The surface that the binder covered on its target, a NIPSNAP family protein from Microbacterium, spanned helices and neighbouring strands rich in aromatic side chains, with charged residues among them. All structures and outcomes were computed, and no affinity was measured.

Target sequence: MPQVTVHLRYEIDPDKLEEFTHYGREWIRLVDKLGGTHHGYFLPSEGDSDEAFALFTFPSLAEYEAYRTASFSDPECVAMFDYARETGCIRRYERRFLAPVLS

Starting minibinder sequence: SLSSPEEFEAKMREFREAGREFKRQVAKYSPEVREALLARFERYRAQLERLMAAGDIEGFRRIHKEAMYLVTSPD

Modelled complex:
Amino acid sequence: MPQVTVHLRYEIDPDKLEEFTHYGREWIRLVDKLGGTHHGYFLPSEGDSDEAFALFTFPSLAEYEAYRTASFSDPECVAMFDYARETGCIRRYERRFLAPVLS
Amino acid sequence: SLSSPEEFEAKMREFREAGREFKRQVAKYSPEVREALLARFERYRAQLERLMAAGDIEGFRRIHKEAMYLVTSPD
Repeated sequence: MPQVTVHLRYEIDPDKLEEFTHYGREWIRLVDKLGGTHHGYFLPSEGDSDEAFALFTFPSLAEYEAYRTASFSDPECVAMFDYARETGCIRRYERRFLAPVLS
Repeated sequence: SLSSPEEFEAKMREFREAGREFKRQVAKYSPEVREALLARFERYRAQLERLMAAGDIEGFRRIHKEAMYLVTSPD
């Protein structure tokens, strides 16, 4: 089963950038905790002020799916799902699955 | 506050509505990925129906929350 890289494109509320940054920092740790390798969050700098990205890799699609299922009942992950909803820092998102070339 | 039957109905409706958009999004993936994601969705749907039939509102609330994370939340 090949490695899979998850690409998230977020539409964020620019007035909630601090909240989104906290969300991203926590998810870097949470993805690593749950078996992934996080490549970081990439926030608006020059260009559109409401667009951000994240990339992380799992050893297989099956392991990504196991991570997603575990995250739905993990208290720390749940806190971040609720945090994003309560703050409104994320307006919309798109998830894609990519084949990584990392070396 | 809502009675248990009203709450079951409202939450099932919420899940089905969000589920329609989820299914539309996953339709773009390859057959293998699509099948895996839809199987997870179906497991949640079946579990919710069993909990509703059993009148287990506390179990239903817990699983509904997880099911809603599947269909609406990013990582």

The binder's second and third helices lay against the target, and its terminal loop placed Asp75 between target aromatics and arginines. This design was the initial reference, and each mutant was built on, and compared with, the best design so far.

When Y44R, S73F and D75N were applied, binding was predicted to persist essentially unchanged. Arg44 gave up contact with target Phe72, and Asn75 exchanged salt bridges to target Arg68 and Arg95 for side-chain hydrogen bonds to Tyr10, Tyr23 and Tyr41. Phe73 reached target Ala84 and Ile90, so gains may have offset losses.

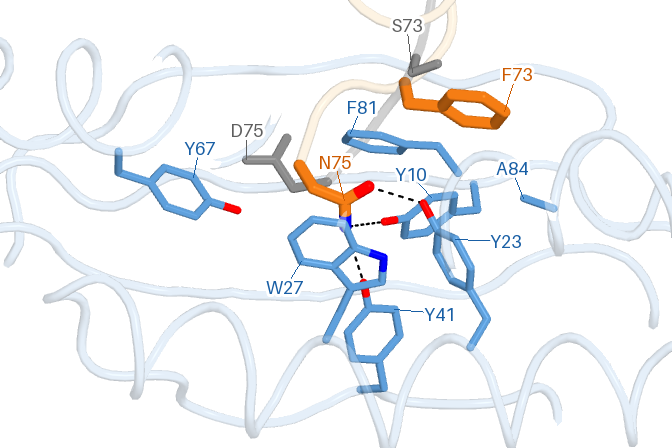
D75N and S73F near target Tyr10, Tyr23, Tyr41 and Phe81, with old side chains gray, new ones orange and target residues blue. In every panel, a dashed line is a polar contact in that particular model; only those that persist from model to model count as bonds in the text.

With V33I, E66Q and S73A, modelled engagement intensified, and this mutant became the reference. Each position kept its target partners: Ile33 met Leu61 and Phe97, Gln66 met Phe72, and Ala73 retained its backbone hydrogen bonds. Reduced polarity may have suited these largely nonpolar neighbours, although no substitution was isolated.

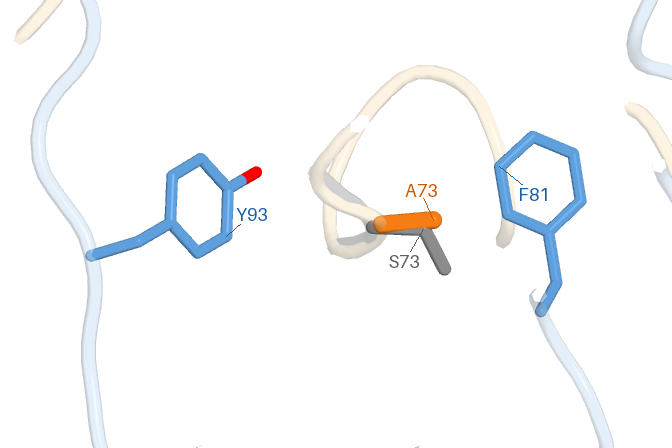
S73A beside target Phe81 and Tyr93.

The mutant carrying Y29H, R40M and Y69V was predicted to lose much of its affinity, and it could not be placed reliably. Binder Tyr29 had touched target Phe97, Arg40 had paired with target Glu65, and Tyr69 had covered target Phe72, Val78 and Phe81. Valine was probably too short for that patch, but any of the substitutions could have contributed.

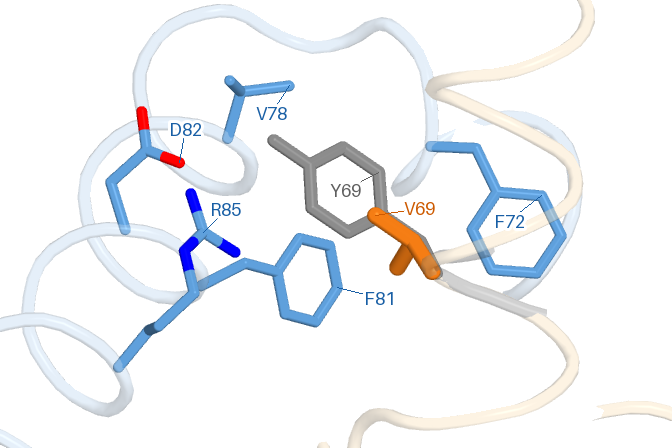
Y69V among target Phe72, Val78, Phe81 and Asp82.

When D75Y was introduced alone, predicted binding weakened sharply, leaving no dependable model of the complex. Asp75 had formed a salt bridge with target Arg95 and a hydrogen bond with Tyr67. An uncharged, bulky ring probably could not fit the same pocket.

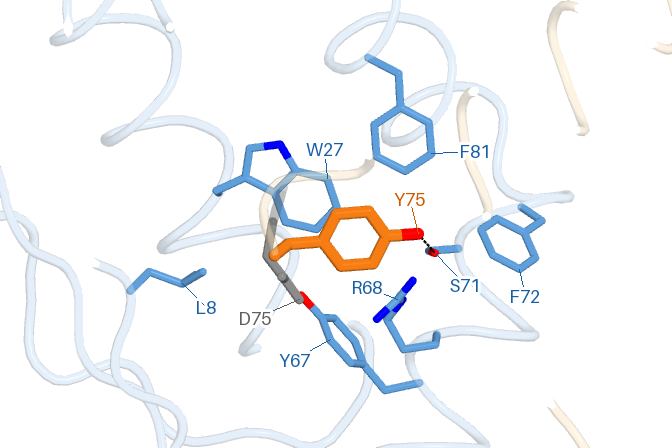
D75Y near target Trp27, Tyr67 and Arg68.

With Y29R, P74W and D75W, computed engagement faded severely, and the binder's position became uncertain. Pro74 had rested against target Tyr10 and Tyr93. Adjacent tryptophans plausibly overfilled the loop's site, though the loss of binder Tyr29 may also have mattered.

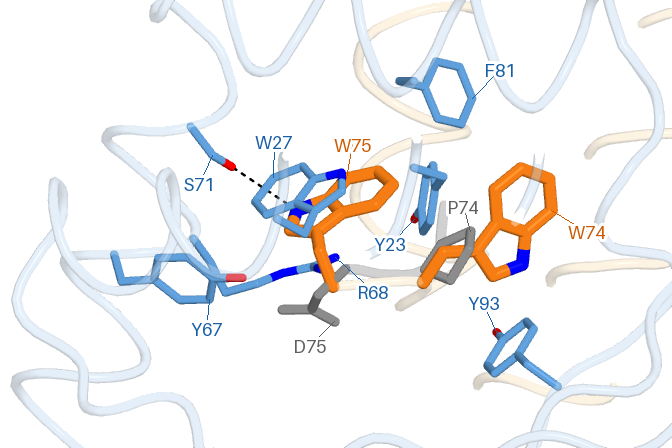
P74W and D75W near target Tyr23, Trp27, Tyr67 and Tyr93.

The Y44F, K65R mutant was expected to lose affinity. Phe44 still touched target Phe72, whereas Arg65 did not maintain the lysine's salt bridge to target Asp82. Either that loss or removal of the tyrosine hydroxyl could have been responsible.

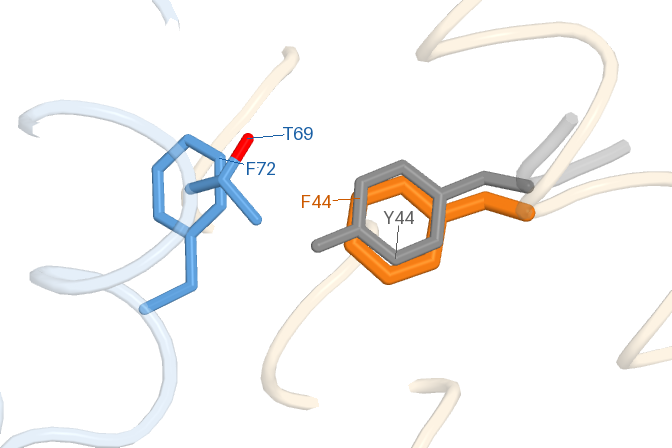
Y44F beside target Thr69 and Phe72.

When L37F and R40L were applied to the second helix, predicted binding strengthened greatly, and both were carried forward. Leu37 had made no lasting contact, but Phe37 reached target Tyr64 and Phe97. Leu40 only grazed the target, surrendering the arginine's salt bridge to Glu65. The new aromatic packing was an attractive explanation, although the two effects were not separated.

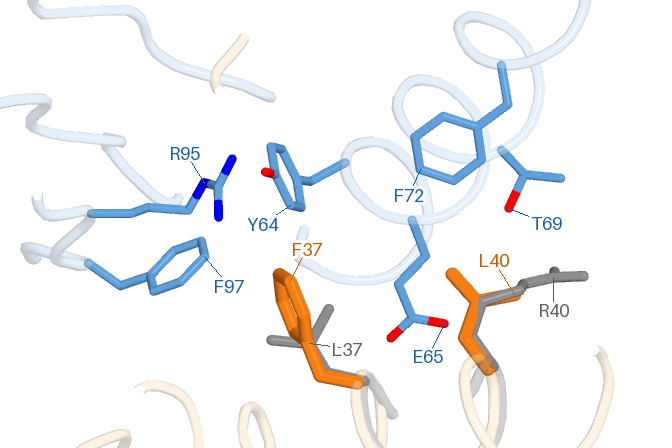
L37F and R40L facing target Tyr64, Glu65, Thr69 and Phe97.

With L70I and A73E, modelled engagement fell steeply, and no convincing arrangement emerged. Leu70 had contacted target Phe72, and Ala73 had lain against target Phe81. Since phenylalanine had been accommodated at binder position 73, charge seemed a likelier difficulty than size, though the branched Ile70 might also have disturbed its helix.

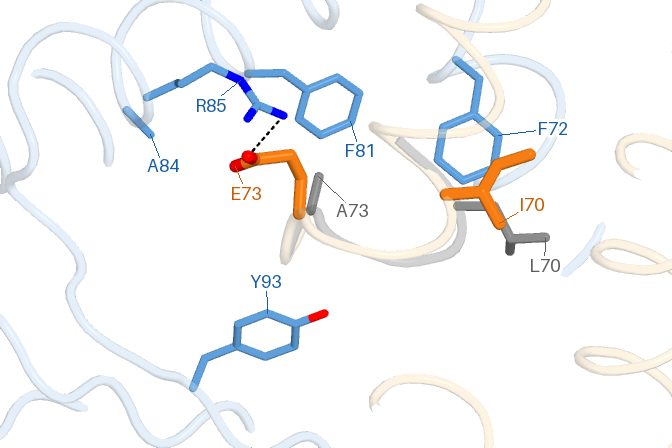
L70I and A73E near target Phe72, Phe81 and Tyr93.

The A36V mutant was predicted to gain affinity and became the reference. Alanine had touched only target Glu65, while valine also reached Leu61, apparently filling a small hydrophobic gap. Elsewhere, binder Arg43 formed a salt bridge with target Glu65, and Asp75 formed one with target Arg68.

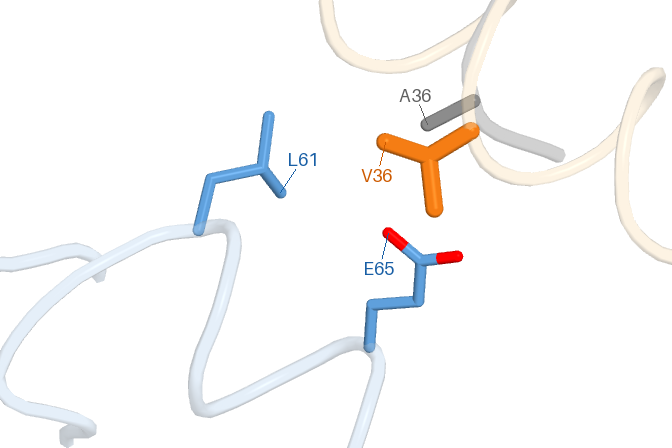
A36V beside target Leu61 and Glu65.

When V36L and K65R were applied, computed binding held steady, and the reference was retained. Leu36 met the same target residues as valine. Arg65 again lacked the bridge to target Asp82, suggesting that this pairing was not essential.

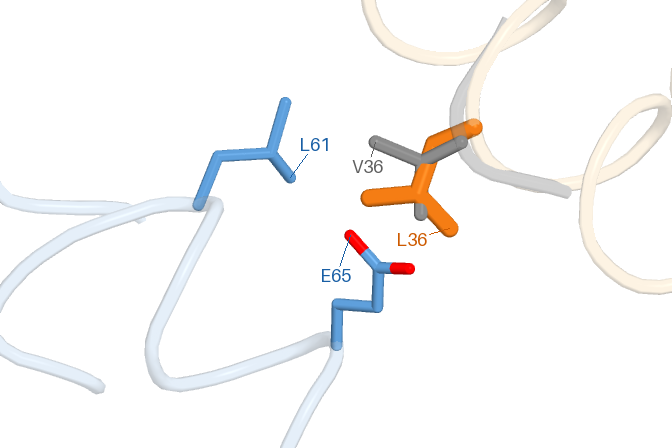
V36L beside target Leu61 and Glu65.

With R43A and P74L, predicted engagement dropped markedly, and the complex could not be modelled with confidence. Alanine could not reproduce the Arg43 bridge to target Glu65, and leucine removed the proline ring that met target Tyr10 and Tyr93. That ring may also have held the loop in shape.

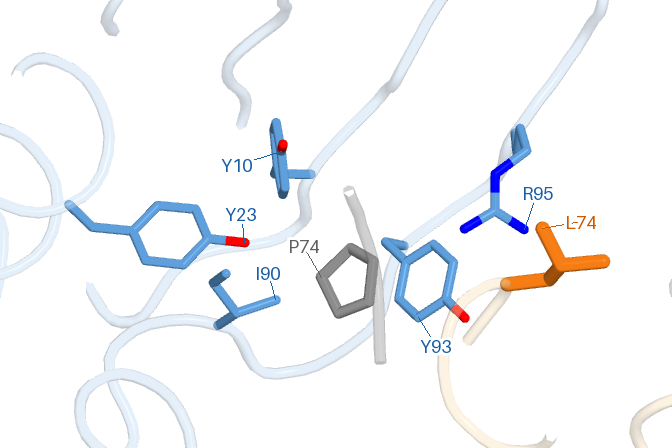
P74L, laid onto the reference's pose, near target Tyr10, Tyr23 and Tyr93.

The I33E, D75Q mutant was expected to lose affinity. Glu33 brought a charge against nonpolar target Leu61 and Phe97, while Gln75 hydrogen-bonded to target tyrosines but lost the bridges to Arg68 and Arg95. Because asparagine had been tolerated at position 75, the missing charge there was probably not the whole explanation.

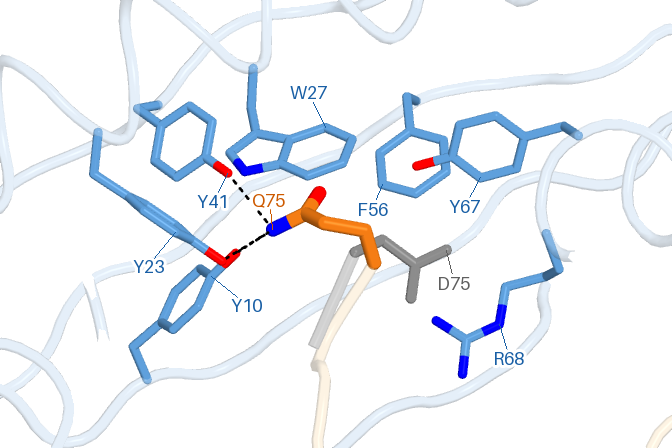
D75Q among target Tyr10, Tyr23, Tyr41 and Arg68.

When F37L, R43K and Y69R were applied, modelled binding weakened. Leu37 kept contact with target Phe97 but not Tyr64, and Lys43 no longer paired with target Glu65. Arg69 still lay across target Phe72, Val78 and Phe81, without the hydrogen bond to Asp82. The outcome was consistent with a preference for aromatic rings at binder positions 37 and 69.

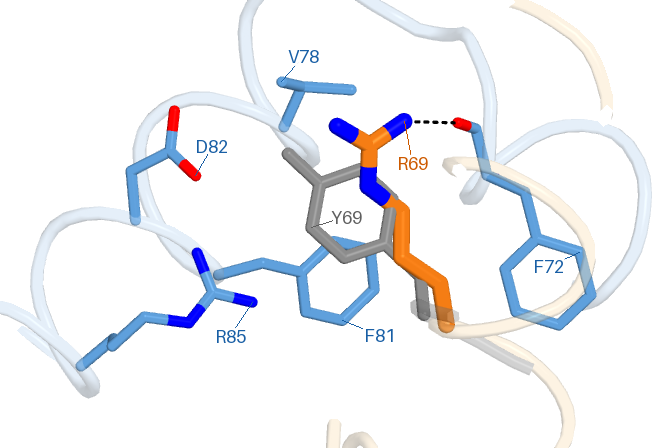
Y69R among target Phe72, Val78, Phe81 and Asp82.

With Y44R, L70E and P74E, computed engagement faded greatly. Arg44 lost hold of target Phe72, Glu70 set a carboxylate beside that ring, and Glu74 lay among target tyrosines and Ile90. The cost of burying these acids may have outweighed a new hydrogen bond from Glu74 to target Tyr23.

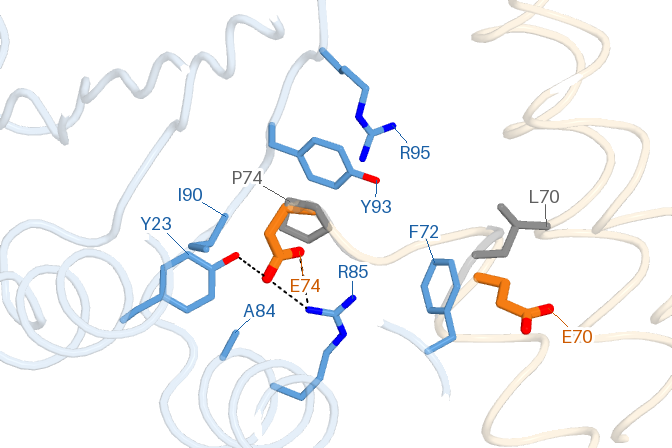
L70E and P74E near target Tyr23, Phe72, Ile90 and Tyr93.

The V36Y, Q66M mutant was predicted to keep the affinity of the reference, which it did not replace. Tyr36 traded contact with target Leu61 for hydrogen bonds to Thr69 and the Glu65 backbone, and Met66 stayed against target Phe72. Binder Arg43 lost its salt bridge with no net penalty.

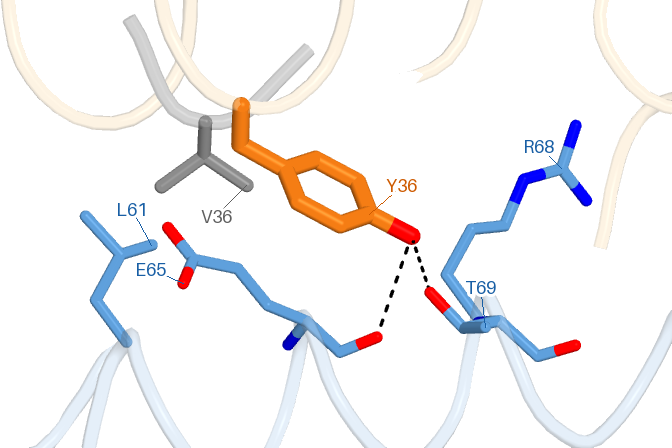
V36Y near target Leu61, Glu65, Arg68 and Thr69.

When Y29N, R43F and P74F were applied, predicted binding weakened drastically, with no trustworthy placement. The replaced residues had contacted target Phe97, Glu65 and Tyr93, respectively. Since the Arg43 bridge had appeared dispensable, losing Tyr29 or Pro74 was the more plausible cause.

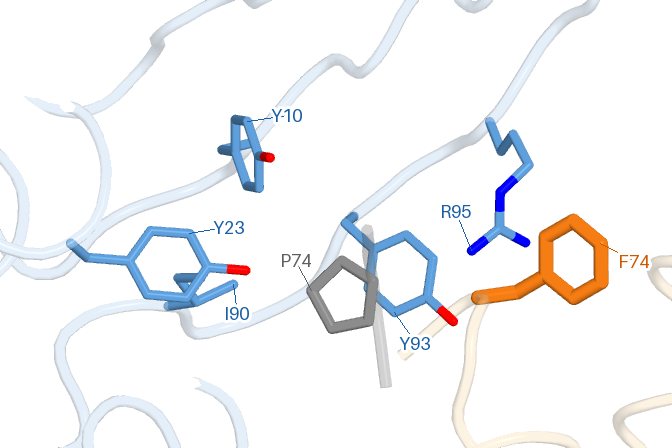
P74F, laid onto the reference's pose, near target Tyr10, Ile90 and Tyr93.

With E32A, modelled engagement remained steady, and the reference stood. Alanine scarcely reached target Leu61, which the glutamate had touched, and the Arg43 bridge again disappeared. Both contacts therefore seemed peripheral.

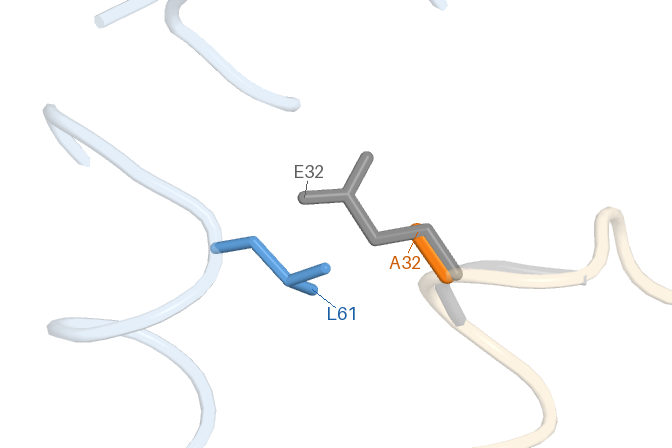
E32A beside target Leu61.

The Y29L, D75Y mutant was expected to lose much of its affinity, and its binding geometry was unresolved. Leucine lacked the hydroxyl with which Tyr29 had bonded to the target's Arg95 backbone, and tyrosine removed the charge that had paired with target Arg68 and Arg95. Given its earlier effect alone, D75Y could have sufficed.

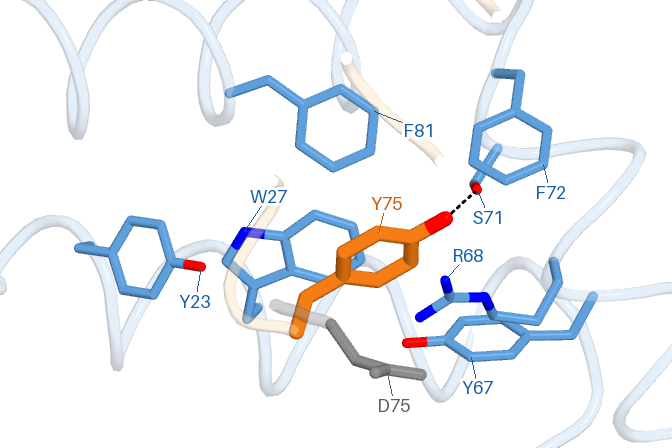
D75Y near target Tyr23, Trp27, Tyr67 and Arg68.

The best design overall carried V33I, A36V, L37F, R40L, E66Q and S73A. It had a confidently modelled interface and was predicted to bind far better than the starting design.

Final sequence: SLSSPEEFEAKMREFREAGREFKRQVAKYSPEIREVFLALFERYRAQLERLMAAGDIEGFRRIHKQAMYLVTAPD

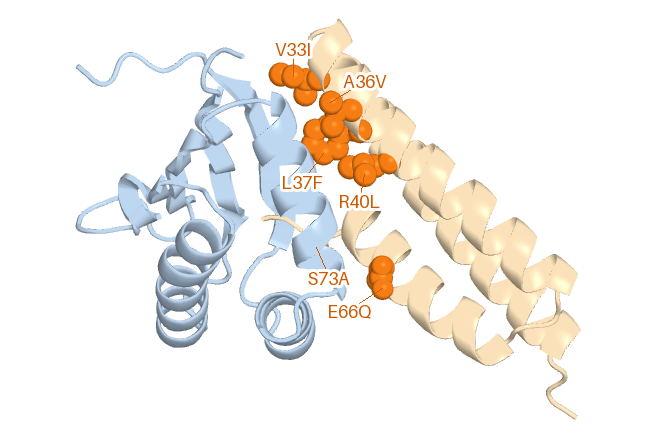
The final complex, with the target pale blue, the binder pale orange and side chains differing from the start as orange spheres.

Taken together, the predictions favored hydrophobic coverage of target Leu61, Tyr64 and Phe97 by binder Ile33, Val36 and Phe37, with Leu40 alongside and Tyr29 retained. Valine sufficed at position 36, where larger residues brought no evident gain. Target Phe72, Val78 and Phe81 were well served by binder Tyr69, Leu70 and an uncharged residue at position 66, while the salt bridges from binder Arg43 and Lys65 appeared secondary.

In the terminal loop, the predictions favored an uncharged residue at position 73, proline at 74 and a small polar residue at 75, where aspartate could pair with target Arg68 and Arg95. They argued most directly against an aromatic residue at 75. Replacing Tyr29 or Pro74, or introducing glutamate at binder positions 33, 70 or 73, also accompanied weaker predicted binding, although always in combination with other substitutions.